A nanobody against a Flavobacterium lipocalin family protein

Our target is a lipocalin family protein from Flavobacterium sp.: MKTIILVSLFFLQFQTSDLVGKWSFSKFEPSKNLDNESKAIASNAFSKFSFEFRNDATYDMNKSRKKESGTWKTEAGFIVTTNSDGFTDKIKFIQKHKDTLRLEIEAGDFIVFNRAQ

Our starting nanobody, numbered sequentially like the target, is: QVQLQESGGGLVQAGGSLRLSCAASGGTPRIRSMGWFRQAPGKEREFVAASDWDDGSTYYADSVRGRFTISRDNAKNTVYLEMNSLKPEDTAVYYCAASSSFFPFLPPDSTRYFWGQGTQVTVSS

In silico complex, binder last:
Amino acid sequence: MKTIILVSLFFLQFQTSDLVGKWSFSKFEPSKNLDNESKAIASNAFSKFSFEFRNDATYDMNKSRKKESGTWKTEAGFIVTTNSDGFTDKIKFIQKHKDTLRLEIEAGDFIVFNRAQ
Amino acid sequence: QVQLQESGGGLVQAGGSLRLSCAASGGTPRIRSMGWFRQAPGKEREFVAASDWDDGSTYYADSVRGRFTISRDNAKNTVYLEMNSLKPEDTAVYYCAASSSFFPFLPPDSTRYFWGQGTQVTVSS
């Protein structure tokens, strides 16, 4: 029983600490075949997307001309954000490598971010 | 649930102008972006323009850049598409689309889009 509890706490702490840092857009991974123009439009739209998750549970996100901030946490494979306007988002993520973060925008469609700095 | 109503389509001579409107109603989920797609007969639906609802950023397909302008009125939950210098190849059904996705732009076949019924734009030579 204690060993199971310790592994669970370690796993949760490891996942949370692996998300802390600055992240910048790498690529769009669609689940479906898209023509090259559609892929280019999506990549251009996301190309200025960046964010930072901090140890104090705050985040910043940059979207072209606007910065958004708030609080973040994790819930069983989801990042949960609450922005300064009080809106909450639940974003599925996959992290197979600590320097690469895949956020699901829809079932099977991912935006890939690389750790910056 | 979000519902979208387009208006403003019609028949116009090449070189002419039209203004499309799309009004959103319903409260859930929160709209994060609105924009326009179009579909010509026998072709797949293609992106035209979009406006991010939070920061006002705008996006255009290369085929319409410099000729079309997207704008919005947040108080009315409405987006507009001003189409100038129209060409016969702009002939299509124009669909308003709204997205509740965290990200400002999705692929055209995303299930997270809410769609209007479409409005016909016909540009005669």

Every structure and outcome here is computed, and none has been measured.

We begin with Gly56→Glu/Thr111→Val. Per the model, binding moves neither up nor down relative to the start. Glu56, in CDR2, gains a salt bridge to target Arg65, while position 111, in CDR3, only grazes target Glu106 either way. A new charge pair does not guarantee a gain, and the starting sequence remains our working design.

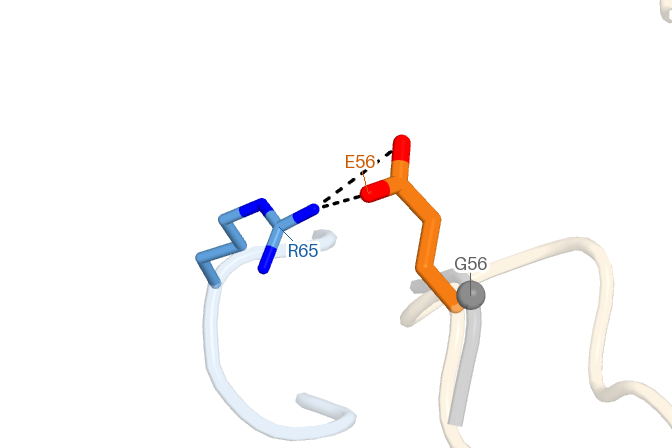
Gly56→Glu beside target Arg65, with the old side chain gray, the new one orange and the target blue. These views use one predicted model apiece and draw its polar contacts as dashes; some don't hold up in repeat predictions, and the text doesn't count them.

The Tyr59→Thr/Phe103→Met/Phe105→Ser mutant is built from the working design, and it is predicted to be the weaker binder. Three aromatic rings go at once: Tyr59 from target Ala45, Phe105 from the target helix around Ile41, and Phe103 from a hydrophobic patch of target Phe46, Phe49, Leu103, Ile105 and Ile111. Lost hydrophobic packing is a plausible cause, but the model cannot place this mutant reliably.

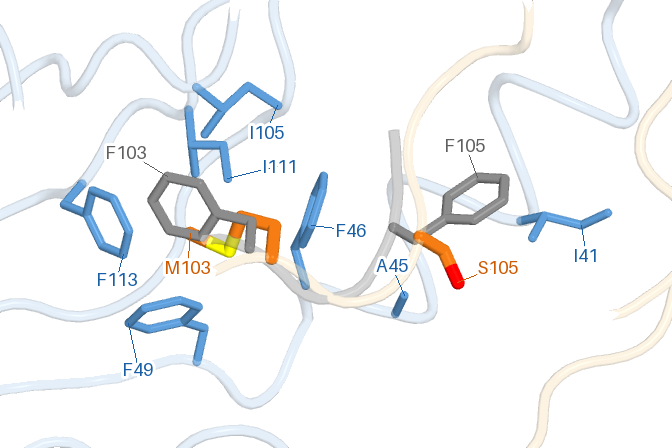
Phe103→Met/Phe105→Ser with target Ile41, Ala45, Phe46 and Phe49.

Under Asp52→Thr/Phe103→His/Ser110→Asn, the predicted affinity moves downward. In the working design, Asp52 pairs with target Lys63 and Ser110 hydrogen-bonds to target Glu106. A polar histidine may suit the patch around binder Phe103 poorly, though we have no trustworthy structure of this complex to check.

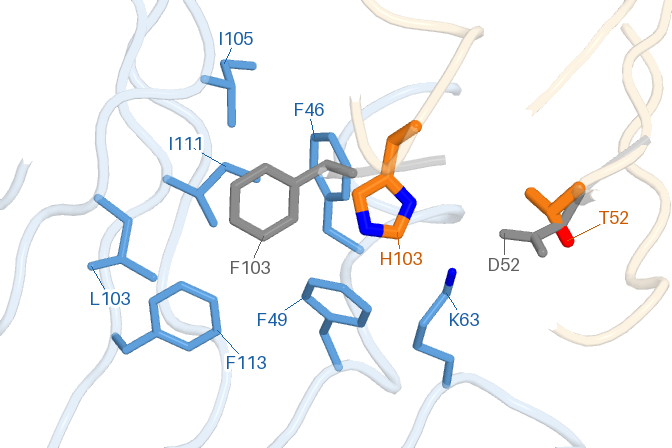
Asp52→Thr/Phe103→His with target Phe46, Phe49, Lys63 and Ile105.

For the binder carrying Ser57→Arg/Phe103→Val, predicted association is on par with the working design. Valine keeps hold of target Phe46, Ile105 and Ile111 but no longer reaches Phe49 or Leu103, while Arg57 gains hydrogen bonds to target Asn44. Either a smaller hydrophobic residue suffices, or the two changes offset each other. We keep neither.

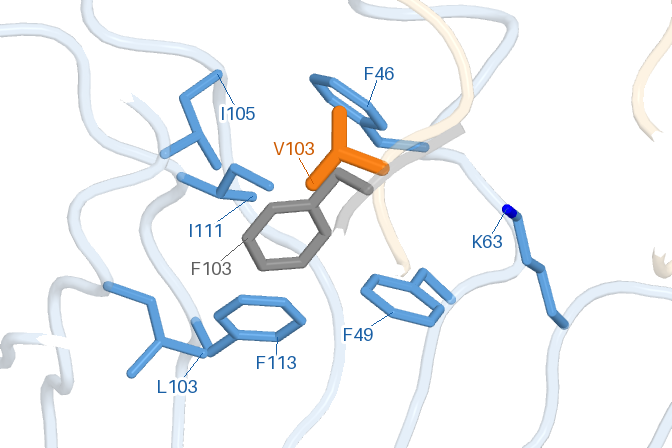
Phe103→Val among target Phe46, Phe49, Leu103, Ile105 and Ile111.

After Asp52→Phe/Asp55→Arg, modelled binding moves downward. Both aspartates lie in CDR2, near the target's basic loop from Lys63 to Lys66. An arginine there could be repelled, and a phenylalanine could crowd the site, but the mutant's placement is too uncertain to tell.

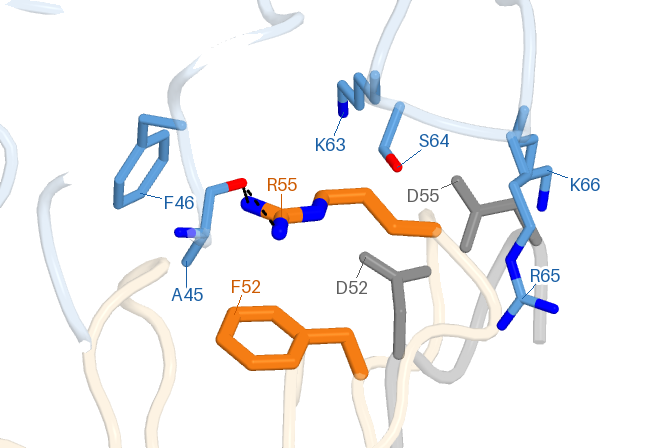
Asp52→Phe/Asp55→Arg beside target Lys63, Ser64, Arg65 and Lys66.

The Asp55→Pro/Pro104→Leu mutant is predicted to be neither stronger nor weaker than the working design, which stays as it is. Pro55 settles against target Lys66, while Leu104 loses the contact that proline makes with target Phe46 and Phe49. A gain in CDR2 may balance a loss in CDR3.

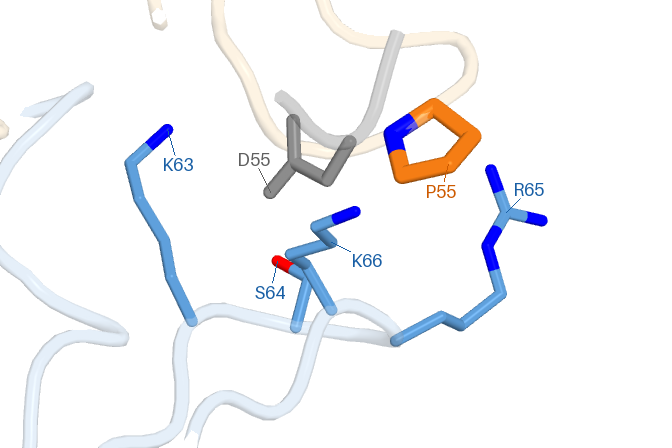
Asp55→Pro beside the target loop from Lys63 to Lys66.

Under Arg30→Lys/Phe102→Glu/Phe105→Tyr, the computed affinity falls. In the working design, Arg30 of CDR1 rests on target Phe87, and Phe102 lies against target Phe49, Met61, Asp89 and Ile91. Glutamate would put a negative charge among hydrophobic groups and beside another acid. That makes it a suspect, but without a dependable pose we cannot clear the other two substitutions.

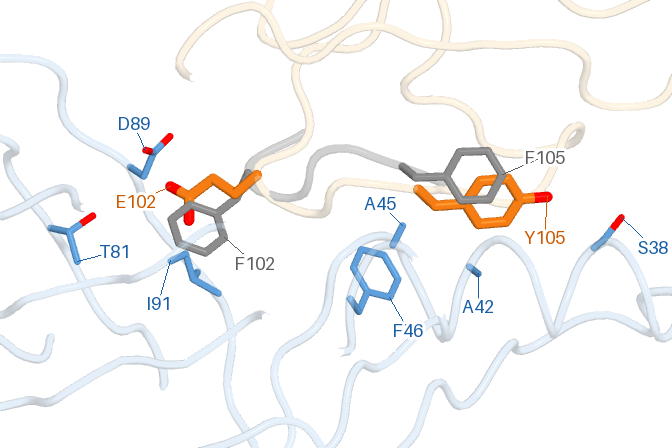
Phe102→Glu/Phe105→Tyr with target Ala42, Ala45, Asp89 and Ile91.

For the binder carrying Asp52→Met/Phe105→Leu/Leu106→Ile, predicted association is favored over the working design. Ile106 trades target Ile105 for Ile41 and Ala42, a nonpolar helix face suited to its branched side chain. Met52 and Leu105 make no lasting contact, so neither the old salt bridge from Asp52 nor the Phe105 ring appears essential. We cannot credit any one substitution, and all three go forward.

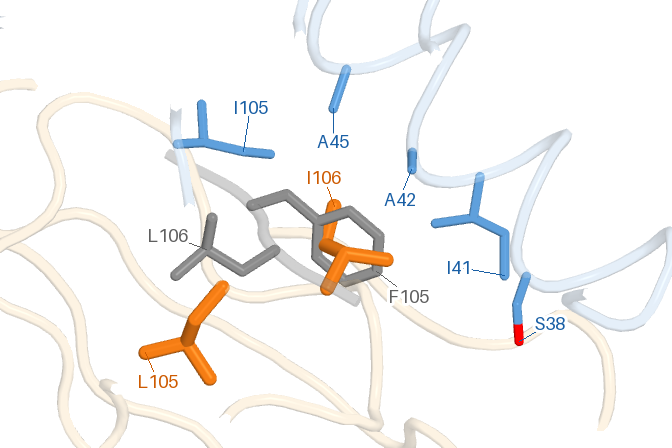
Phe105→Leu/Leu106→Ile with target Ile41, Ala42, Ala45 and Ile105.

Per the model, binding after Phe102→Leu moves upward. Leucine stays against target Met61 and Asp89, exchanges Ile91 for Phe49, and adds a backbone hydrogen bond to Asp89. Further along CDR3, Arg112 gains a salt bridge to target Glu106. Here a single substitution earns the credit, perhaps because a smaller hydrophobic side chain lets the loop seat better. We keep it.

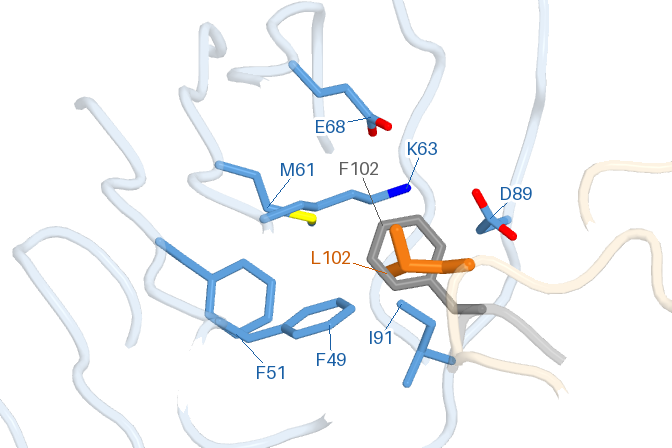
Phe102→Leu among target Phe49, Met61, Asp89 and Ile91.

The Phe103→Gln/Pro108→Leu mutant, built from this new working design, is expected to be the weaker binder. Gln103 retains only target Ile105 from the hydrophobic patch, Leu108 all but lets go of target Leu34, and the nanobody shifts. A polar amide is probably a poor replacement for the ring, although losing the proline may also matter.

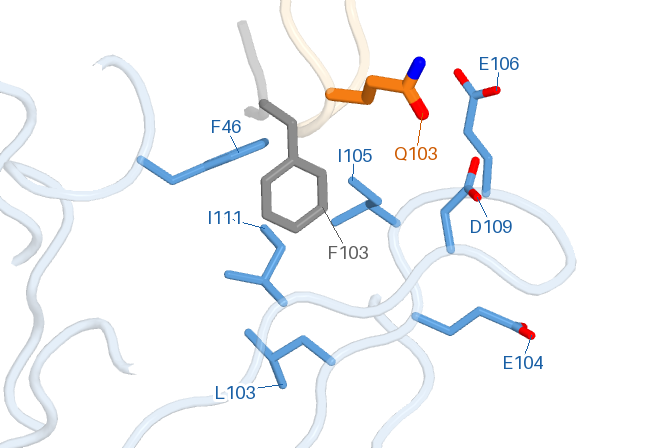
Phe103→Gln with target Phe46, Leu103, Ile105 and Ile111.

Under Ser57→Asp/Ser101→Lys/Leu105→Ile, the predicted affinity moves upward. Where Ser57 only skims the surface, Asp57 forms a salt bridge with target Lys48 and a hydrogen bond with target Ser64. The binder's Lys101 and Ile105 find no consistent partner, so the aspartate is the likeliest contributor, though it is not tested alone. All three join the working design.

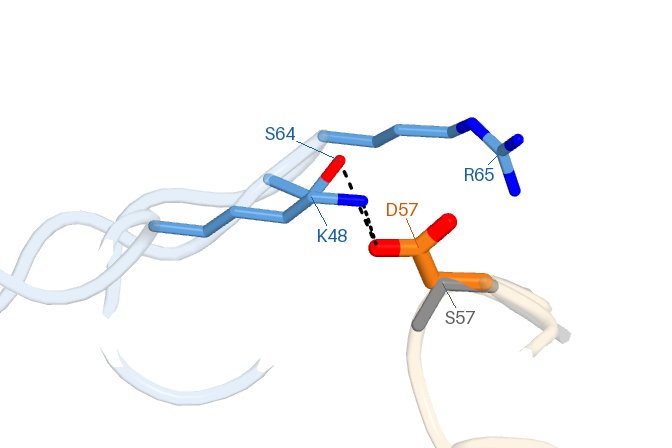
Ser57→Asp with target Lys48, Ser64 and Arg65.

For the binder carrying Tyr59→Asn/Pro108→Asn, modelled association is favored over the working design. Asn59 gives up the tyrosine's contact with target Lys48, keeps Ala45 and hydrogen-bonds to Asn44. Asn108 leaves target Leu34 and makes little contact. Elsewhere, binder Asp55 gains a hydrogen bond to the backbone of target Ser64, and binder Ile106 reaches target Phe28, so the benefit may be spread over both loops. Both substitutions are carried forward.

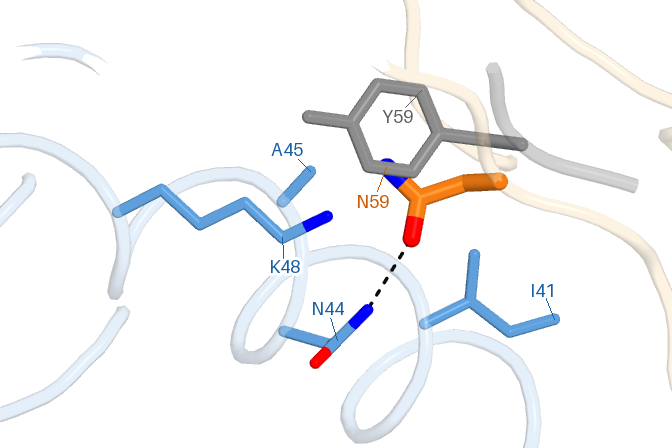
Tyr59→Asn with target Ile41, Asn44, Ala45 and Lys48.

Per the model, binding after Gly56→Ala moves downward. One added methyl group costs the backbone hydrogen bond to target Arg65, and nearby Asp54 loses its links to target Lys63 and Lys66. Recall that glutamate is tolerated here in the starting design, where Gly56 has no such bond. Glycine seems to matter once CDR2 lies close against the target loop.

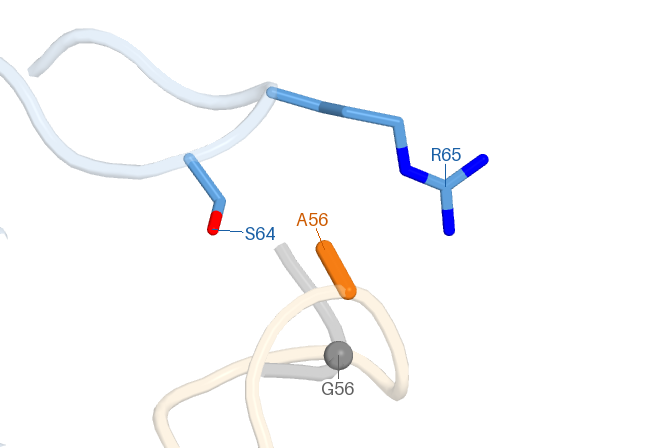
Gly56→Ala beside target Ser64 and Arg65.

The Asp54→Ser/Phe103→Thr/Ser110→Arg mutant is predicted to be a much weaker binder than the working design. Ser54 keeps a backbone hydrogen bond to target Lys66 but has no charge to pair with Lys63. Thr103 hardly reaches the hydrophobic patch, Arg110 loses the hydrogen bond to target Glu106, and the binder changes position. The large drop probably reflects several anchors weakening together.

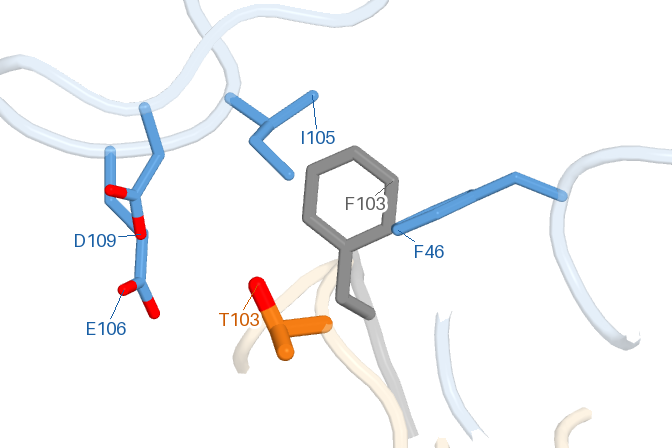
Phe103→Thr with target Phe46, Ile105, Glu106 and Asp109.

Under Asp54→Ile/Asp55→Leu/Asp57→Tyr, the computed affinity drops steeply. The nanobody resettles, and the new side chains do find partners: Ile54 meets target Lys63, Leu55 target Phe46 and Phe49, and Tyr57 the target helix. But the salt bridges to target Lys48 and Lys63 vanish, along with the hydrogen bonds from Asp55. Extra packing apparently cannot replace that polar network.

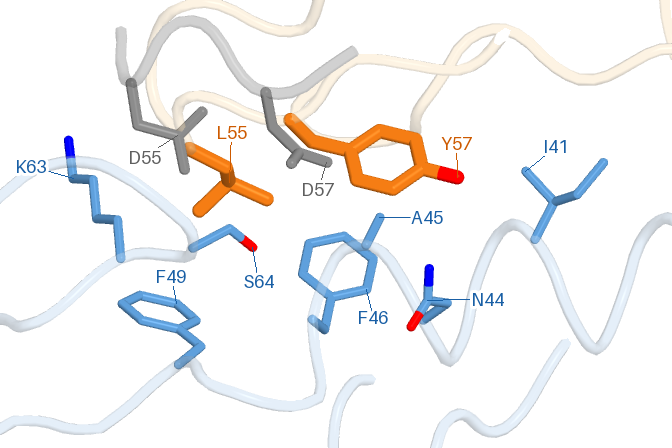
Asp55→Leu/Asp57→Tyr with target Ile41, Asn44, Phe46, Phe49 and Lys63.

For the binder carrying Asp55→Glu/Leu102→Ile/Ser110→Asn, predicted association is disfavored relative to the working design. Ile102 and Asn110 keep their predecessors' partners. Glu55, however, loses the hydrogen bonds to the backbone of target Ser64 and Arg65, and Asp54 loses its salt bridge to target Lys63. This suggests that length matters at position 55, even when charge is preserved.

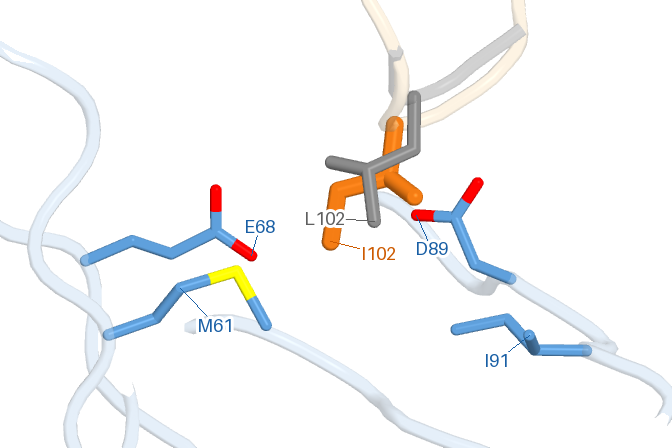
Leu102→Ile among target Met61, Glu68, Asp89 and Ile91.

After Arg32→Glu/Pro104→Ile/Pro107→Gln, modelled binding moves sharply downward. Glu32, in CDR1, swaps a salt bridge with target Asp89 for one with Lys63, and sits near the target's acidic Glu68. Ile104 still lies on the target helix, but Gln107 leaves it for target Leu34. The binder shifts, and its Asp54 pairs with target Lys66 instead of Lys63. Rearranged charges and a less rigid CDR3 could both contribute.

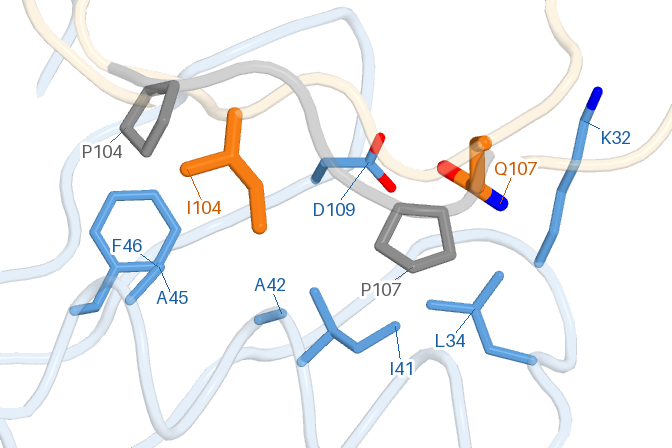
Pro104→Ile/Pro107→Gln with target Leu34, Ile41, Ala42, Ala45 and Phe46.

The Asp54→Trp/Asp55→Glu mutant is built from the working design, and it is predicted to be far weaker. Trp54 leans on target Phe49, Lys63 and Lys66 but cannot form a salt bridge. Glu55 merely brushes target Lys66, and Gly56 loses its bond to target Arg65. Bulkier side chains appear to undo the close fit of CDR2.

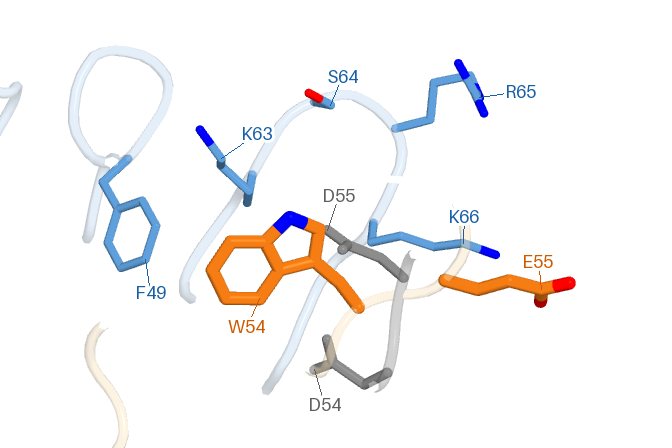
Asp54→Trp/Asp55→Glu with target Phe49 and the loop from Lys63 to Lys66.

The best design overall therefore carries Asp52→Met/Ser57→Asp/Tyr59→Asn/Ser101→Lys/Phe102→Leu/Phe105→Ile/Leu106→Ile/Pro108→Asn. It is predicted to bind far better than the start, with a confidently modelled interface.

Its sequence is: QVQLQESGGGLVQAGGSLRLSCAASGGTPRIRSMGWFRQAPGKEREFVAASMWDDGDTNYADSVRGRFTISRDNAKNTVYLEMNSLKPEDTAVYYCAASSKLFPIIPNDSTRYFWGQGTQVTVSS

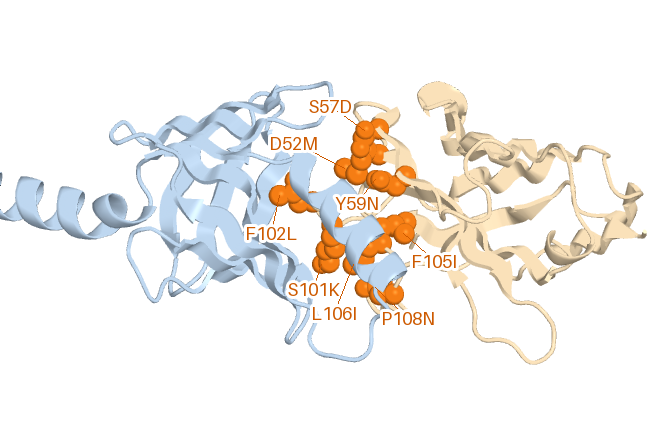
The whole final complex, with the target pale blue, the binder pale orange and the side chains that differ from the start as orange spheres.

So what does this target want? In CDR3, the predictions favor hydrophobic side chains: leucine over phenylalanine at 102, against target Met61 and Ile91; Phe103 in the patch around target Phe46 and Phe49; and Pro104, Ile106 and Pro107 along the target helix. In CDR2, they favor short acidic and polar residues: Asp54 and Asp57 facing target Lys63 and Lys48, Asp55 and Gly56 hydrogen-bonding to the target's basic loop, and Asn59 meeting target Asn44. Binder Arg32 adds a salt bridge to target Asp89, while Ser110 and Arg112 hold target Glu106.

The predictions argue against polar residues at binder position 103, an acid at 102, and added bulk at 54 through 56 once that loop is seated. Most of these preferences are inferred from combined substitutions, and only leucine at 102 and glycine at 56 rest on single changes.